# Mutating a nanobody against a DUF503 protein

The target is a DUF503 domain-containing protein from Bacillales.

Target sequence: MIIGTMTCHCRVPASTSLKDKRRVIKSVITRIKNRYNVSIAEVDMQDHQQLATIGMGVVANTKKQVERELNFALKVLDGEHELEVLSVDHWVG

Starting nanobody, numbered sequentially along the chain: QVQLQESGGGLVQAGGSLRLSCAASGSISSNAIMGWYRQAPGKQREFVAISVKGVTIYAGSVKGRFTISRDNAKNTVYLQMNSLEPEDTAVYYCNVENNGKLYWGQGTQVTVSA

Predicted starting complex, target first:
């Protein structure tokens, strides 16, 4: 059993309210949940009007499969024009 | 209304250090995001570091070499850049988000020679 995670520190630069930030974050989380087998949530900075920390996790039989699913999910975050991915902390065990 | 003034850029040899400063005029919340972005010739502007109350975030390419700090009494953010590489050559921009408004400095040139 292989488990992998990504912790993605993100910014919503055009956000002017907590409601604005949460709308963008919920939209991208829902898109990822609908397309990929990834556990995903906002795990820190929930009350900041521009910052969000998104955690993602995958369990699979191989390191290749874990990394493939995590990288697909990360591409959705990178492709969201309202969202800036500032840094990614990656772990595979 | 916030105005930003960067300083501390220049020419330095690889392995050297520089310290950038950005002083903000006007009233800045202690909860404001203050930070640095950079743009190399022919490339898109990229994130370097931010400081917001209790949190610092660094781009992976600068982690361990650059240190952001701020002096809230002076409304000033600093970027200590150590172990500089030619790939760090760029215009460095101060960026502030204060009460939902984004402000950018004019930029300061950093050039790292081999």
């Amino acid at each position: 059993m292989i488990i992998g995670t990504m912790t993605c520190h993100c910014r919503v630069p055009a956000s002017t309210s907590l409601k604005d930030k949460r709308r963008v974050i919920k939209s991208v989380i829902t898109r990822i949940k609908n397309r990929y087998n990834v556990s995903i949530a906002e795990v820190d900075m929930q009350d900041h009007q521009q910052l969000a920390t998104i955690g993602m996790g995958v369990v699979a039989n191989t390191k290749k499969q874990v990394e493939r699913e995590l990288n697909f999910a990360l591409k959705v975050l990178d492709g969201e024009h309202e969202l800036e991915v500032l840094s990614v902390d990656h772990w595979v065990g | 209304q916030v105005q930003l003034q960067e300083s501390g850029g220049g020419l330095v040899q690889a392995g050297g250090s520089l310290r950038l400063s950005c002083a903000a005029s006007g009233s800045i919340s202690s909860n404001a995001i203050m930070g640095w972005y950079r743009q190399a010739p022919g490339k898109q502007r990229e994130f370097v570091a931010i400081s917001v109350k209790g949190v610092t975030i660094y781009a992976g390419s600068v982690k361990g070499r650059f240190t952001i700090s701020r002096d809230n009494a002076k409304n000033t953010v600093y970027l200590q850049m150590n172990s500089l590489e030619p790939e760090d050559t760029a215009v460095y921009y101060c960026n502030v988000e204060n009460n939902g408004k984004l402000y950018w400095g004019q930029g300061t040139q950093v050039t790292v020679s081999a």

All structures and changes in binding described here are computed, not measured.

## Round 1: I to W at position 33, V to Q at position 52

Given W33 and Q52, the binder is expected to fall short of the starting design, our first baseline, in binding the target. Its I33, in CDR1, rests against target R11, H48 and L51, and its V52, in CDR2, also meets L51. The variant has no reliable placement. A bulky ring could crowd this patch, or a polar amide could suit the leucine poorly.

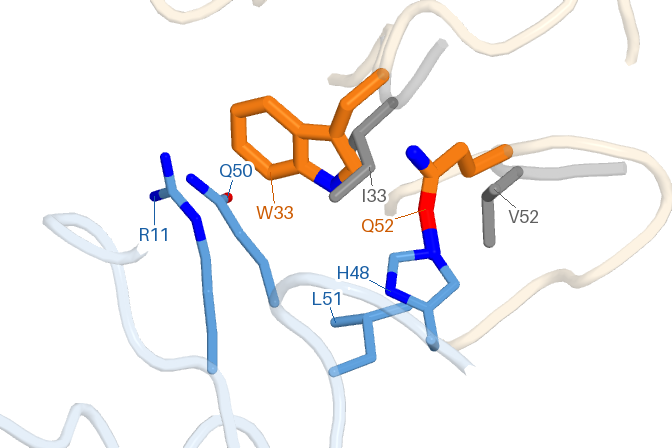
I to W at position 33 and V to Q at position 52 near target R11, H48, Q50 and L51, with old side chains gray, new ones orange and target residues blue. Only one of the repeated predictions is pictured each time, with dashes for its possible hydrogen bonds; only those that persist from model to model count as bonds in the text.

## Round 2: I to D at position 57, E to R at position 97

Swapping in D57 and R97 is predicted to leave the nanobody a much weaker binder. In the baseline, CDR2's I57 lies on target H9 and L86, and CDR3's E97 on target Q50. The model now settles on no pose. Burying a carboxylate against leucine would be costly, but the charge reversal at 97 may also contribute.

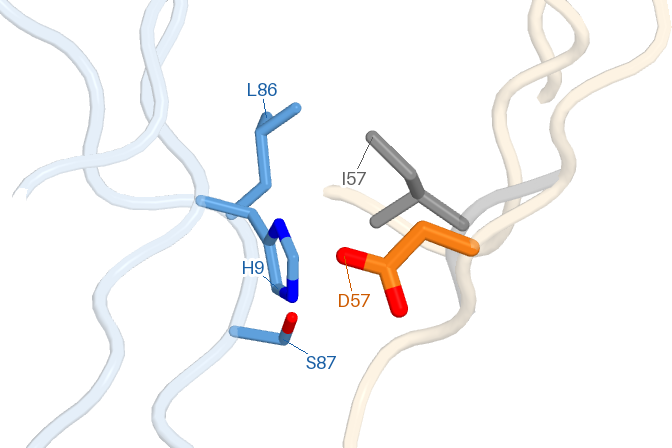
I to D at position 57, overlaid on the baseline pose, near target H9, L86 and S87.

## Round 3: I to F at position 57, L to F at position 102

With both phenylalanines, the complex is expected to form far less readily. Binder I57 fits against target H9 and L86, while L102, in CDR3, only grazes target R11, P13 and Q50. The variant's placement is uncertain. Both positions stay hydrophobic, so size or shape may be the trouble.

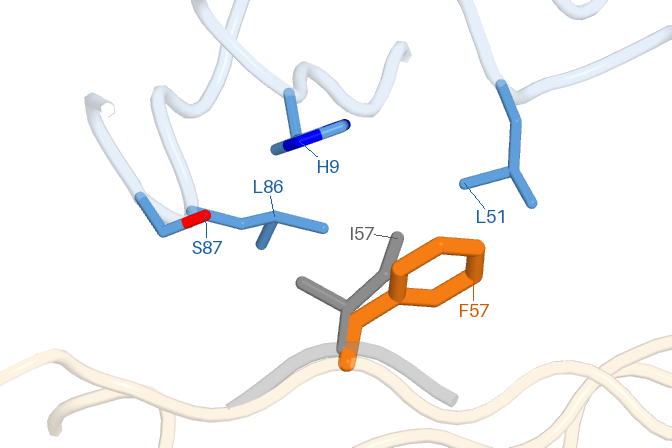
I to F at position 57, overlaid on the baseline pose, near target H9, L51, L86 and S87.

## Round 4: E to S at position 97, L to Y at position 102

Compared with the baseline, S97 with Y102 is predicted to reduce affinity sharply. Serine may be too short to replace binder E97 against target Q50, and tyrosine again puts a ring where leucine brushed target R11 and P13. With no dependable pose, we cannot separate these explanations.

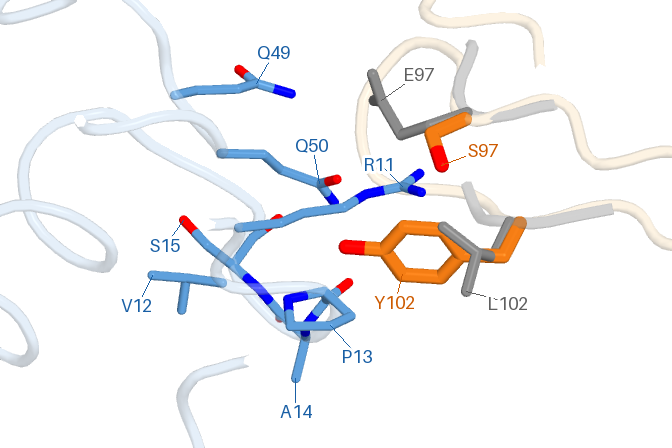
L to Y at position 102 and E to S at position 97, overlaid on the baseline pose, near target R11, P13, Q49 and Q50.

## Round 5: I to N at position 33, G to M at position 100

According to the model, N33 with M100 greatly decreases binding, and no clear docking emerges. Asparagine takes away the hydrocarbon that binder I33 offers target R11, H48 and L51. Methionine adds bulk where CDR3's G100 skims target T16 and Q49, and may restrict the loop's backbone.

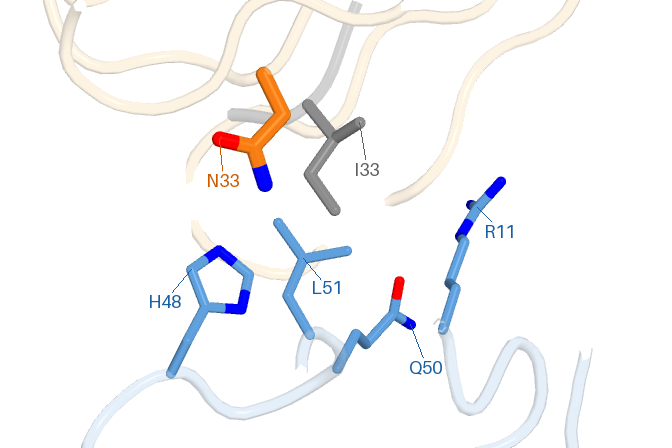
I to N at position 33 near target R11, H48, Q50 and L51.

## Round 6: A to V at position 59, N to W at position 95

Given V59 and W95, the variant is expected to fall far short of the baseline. Binder A59, in CDR2, hardly reaches target L86, but N95, in CDR3, hydrogen-bonds to target R11. Tryptophan has no oxygen to accept that bond, making it the likelier cause, though the variant gives no trustworthy pose to check.

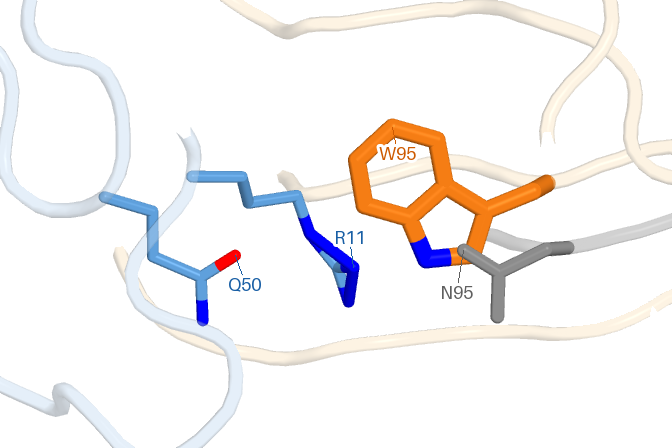
N to W at position 95 near target R11 and Q50.

## Round 7: I to S at position 50, Y to F at position 58

Swapping these into CDR2 is predicted to weaken binding greatly. Binder I50 leans on target L51, and Y58 is marginally in touch with target L86 and S87. The variant cannot be placed with confidence. Serine sheds most of a hydrophobic side chain, which looks more disruptive than the ring losing its hydroxyl.

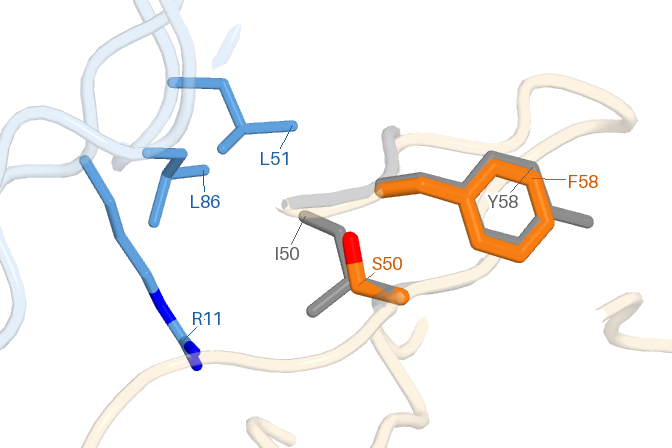
I to S at position 50 and Y to F at position 58, overlaid on the baseline pose, near target R11, L51 and L86.

## Round 8: I to R at position 57

If the binder takes R57, its complex is expected to form far less readily. The isoleucine's contact with target H9 and L86 gives way to an unresolved pose, and here a single mutation is responsible. Together with the aspartate and phenylalanine variants, this suggests the site favors a compact aliphatic side chain.

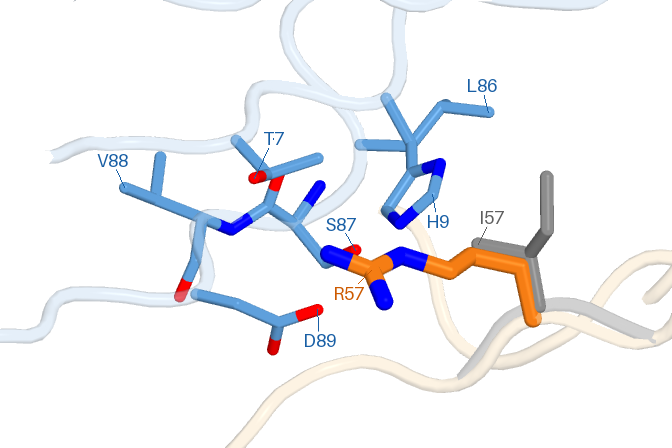
I to R at position 57, overlaid on the baseline pose, near target H9, L86, S87 and D89.

## Round 9: I to L at position 50, L to N at position 102

L50 with N102 is predicted to enhance affinity. Binder position 50 loosens its hold on target L51, now just brushing it and L86. At 102, glancing contacts become hydrogen bonds to target R11 and the backbone of P13, and binder N31 gains a backbone hydrogen bond with target H48. A small amide that both donates and accepts plausibly suits this polar spot, although N102 is not tested alone. Both mutations enter the baseline.

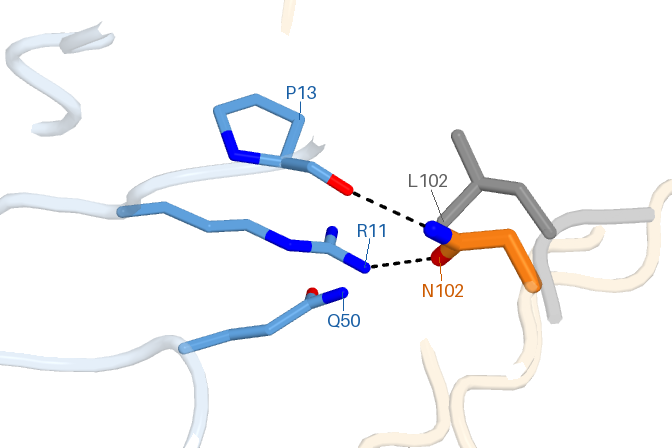
L to N at position 102 near target R11, P13 and Q50.

## Round 10: I to V at position 33, L to D at position 50

In the model, V33 with D50 decreases binding steeply and leaves no credible pose. Valine trims the binder's contact surface for target R11, H48 and L51. Aspartate brings charge beside target L51 and L86, where even a loosely fitting leucine may help exclude water.

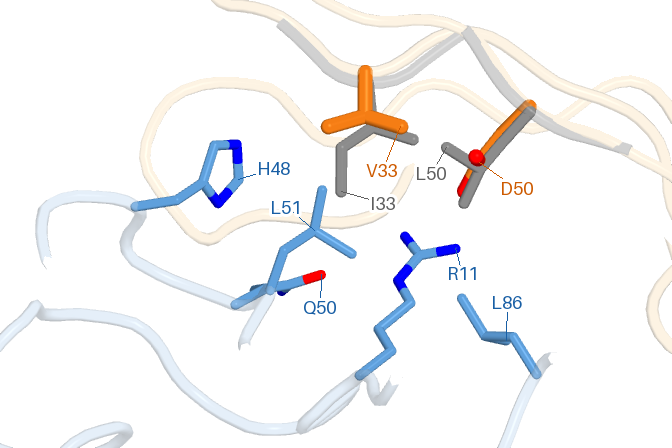
I to V at position 33 and L to D at position 50, overlaid on the baseline pose, near target R11, H48, L51 and L86.

## Round 11: V to A at position 52

Given A52, the variant is expected to roughly equal the baseline. Valine's contact with target L51 shrinks to a light touch on H48 and L51, and binder N31 loses its backbone hydrogen bond with H48. Neither interaction seems essential, and V52 stays.

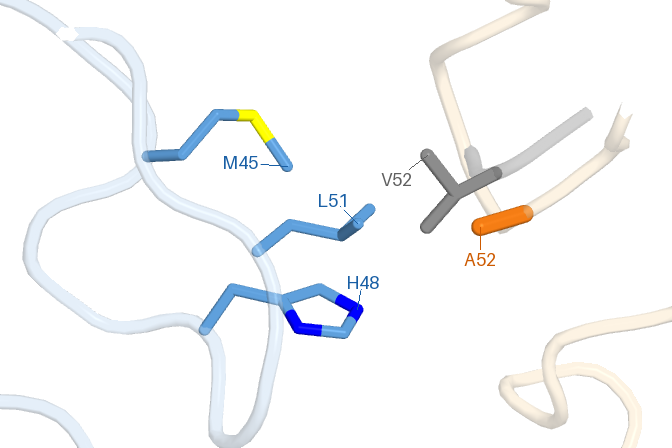
V to A at position 52 near target M45, H48 and L51.

## Round 12: A to R at position 59

Swapping in R59 is predicted to leave the nanobody about as good a binder. Arginine, like alanine, only grazes target L86, so this position probably sits at the rim, with room for a long, charged side chain. The baseline keeps A59.

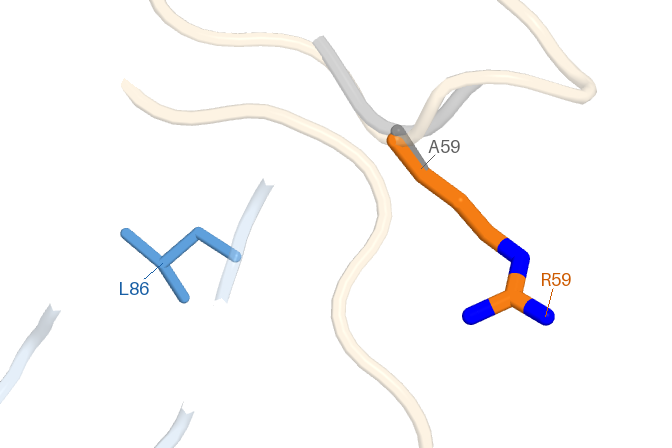
A to R at position 59 near target L86.

## Round 13: I to L at position 28

With L28 in CDR1, the complex is expected to form more readily. Neither residue makes lasting contact with the target, so contacts do not explain the gain; an effect on loop shape is one possibility. L28 is carried forward.

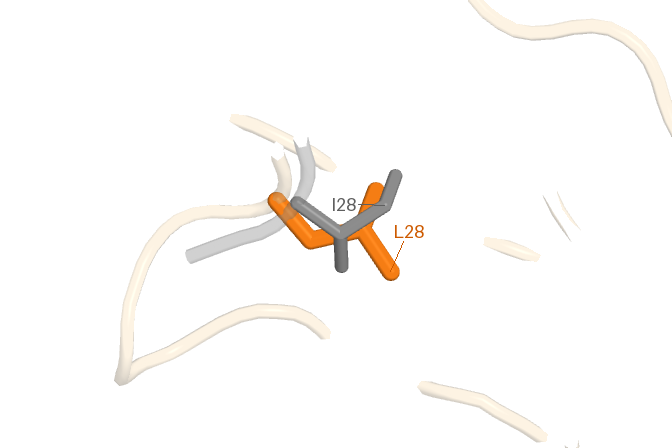
I to L at position 28, with no target residue close enough to draw.

## Round 14: K to G at position 53, V to T at position 55

G53 with T55 is predicted to enhance affinity over the baseline. Neither CDR2 position holds a steady target contact before or after, although V55 met target M45 in the starting design. Glycine might ease a turn and threonine might suit solvent exposure, but that is conjecture. Both join the baseline.

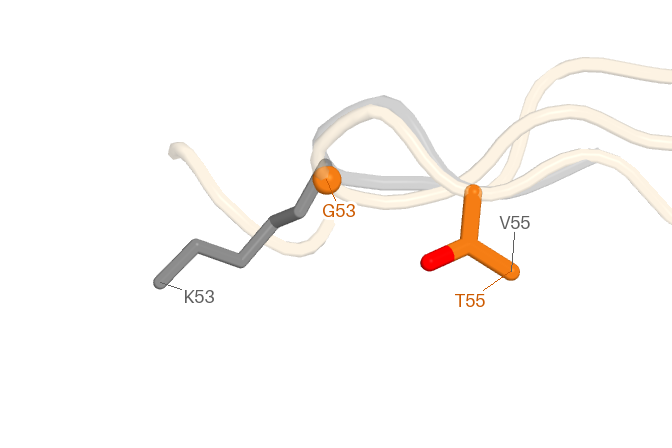
V to T at position 55 and K to G at position 53, with no target residue close enough to draw.

## Round 15: L to I at position 28, N to D at position 102

According to the model, I28 with D102 greatly decreases binding. Aspartate forms a salt bridge with target R11 in place of asparagine's hydrogen bonds to R11 and the P13 backbone, and binder N31 no longer nestles against target H48. A carboxylate cannot donate a hydrogen bond, which may matter here. However, I28, still away from the target, also undoes an earlier gain.

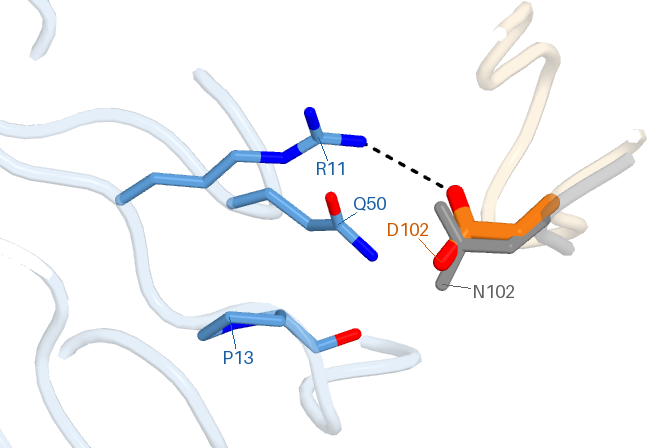
N to D at position 102 near target R11, P13 and Q50.

## Round 16: I to V at position 33, G to N at position 100

Given V33 and N100, the variant is expected to fall well short of the baseline. Where glycine made only faint contacts, N100 lies against target T16 and hydrogen-bonds to its backbone and to Q49. But V33 loses target L51 and scarcely reaches R11 and H48, while binder N31 loses both its hydrogen bond and its packing with H48. The new bonds apparently cannot offset a loosened CDR1, or they come with strain in CDR3.

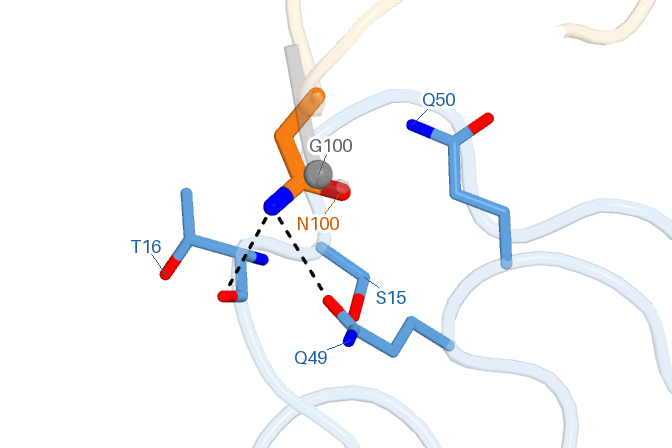
G to N at position 100 near target S15, T16, Q49 and Q50.

## Round 17: E to K at position 97, N to R at position 99

Swapping in K97 and R99 is predicted to leave a far weaker binder, with no settled pose. Binder E97 rests on target Q50, and N99 brushes target Q49. Making CDR3 so much more positive near target R11 could be repulsive, though serine at 97 also accompanied a loss, so the glutamate's fit may matter too.

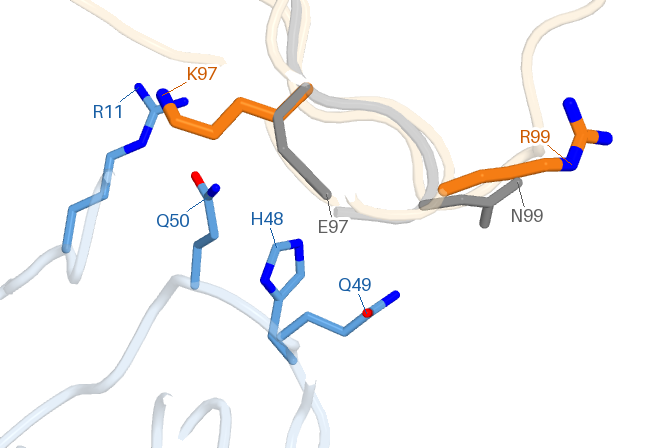
E to K at position 97 and N to R at position 99, overlaid on the baseline pose, near target R11, H48, Q49 and Q50.

## Round 18: L to D at position 50, G to T at position 100

With D50 and T100, the complex is expected to form much less readily, and its arrangement is uncertain. Binder L50 lightly touches target R11, L51 and L86, and the arginine may not compensate for putting a charge beside two leucines. Branched threonine could also distort CDR3 where G100 passes target S15, T16, Q49 and Q50.

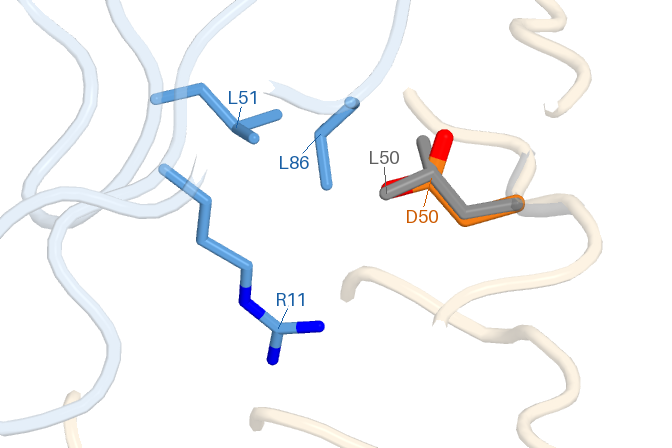
L to D at position 50, overlaid on the baseline pose, near target R11, L51 and L86.

## Round 19: V to A at position 52

On the present baseline, A52 is predicted to roughly preserve affinity. Valine now meets both target M45 and L51, whereas alanine only skims H48 and L51. Binder L50 settles against L51, perhaps making up the difference. V52 is retained.

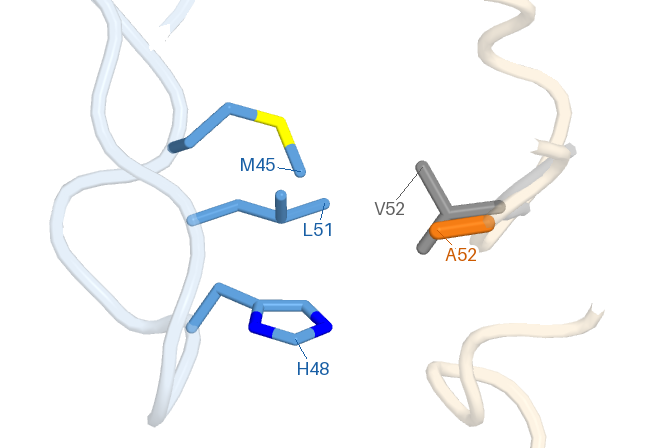
V to A at position 52 near target M45, H48 and L51.

## The final design and what this target wants

The best design comes from round 14 and carries L28, L50, G53, T55 and N102. It is predicted to bind far better than the start, with a confidently modelled interface.

Final sequence: QVQLQESGGGLVQAGGSLRLSCAASGSLSSNAIMGWYRQAPGKQREFVALSVGGTTIYAGSVKGRFTISRDNAKNTVYLQMNSLEPEDTAVYYCNVENNGKNYWGQGTQVTVSA

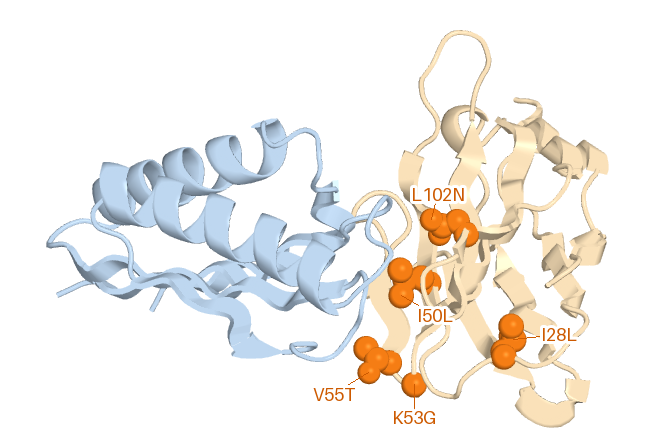
The whole final complex, with the target pale blue, the binder pale orange and side chains that differ from the start as orange spheres.

The predictions favor neutral hydrogen-bonding partners around target R11: binder Y37, which also bonds to target E84, N95, and N102, which also bonds to the P13 backbone. Beside them they favor medium-sized aliphatic residues, with I33 against target R11, H48 and L51, I57 against H9 and L86, and leucine at 50. Binder N31 meets target H48 and E97 meets Q50, while in the framework F47 covers L86 and K63 forms a salt bridge with D89. The framework contacts are never varied.

Position 52 tolerates alanine and 59 tolerates arginine, and mutations away from the interface, as at 28, can improve predicted binding. The clearest thing to avoid is arginine at 57. On the weaker evidence of paired mutations, the predictions also disfavor replacing I33, N95, E97 or G100, putting serine or aspartate at 50, and putting an aromatic ring or aspartate at 57 or 102.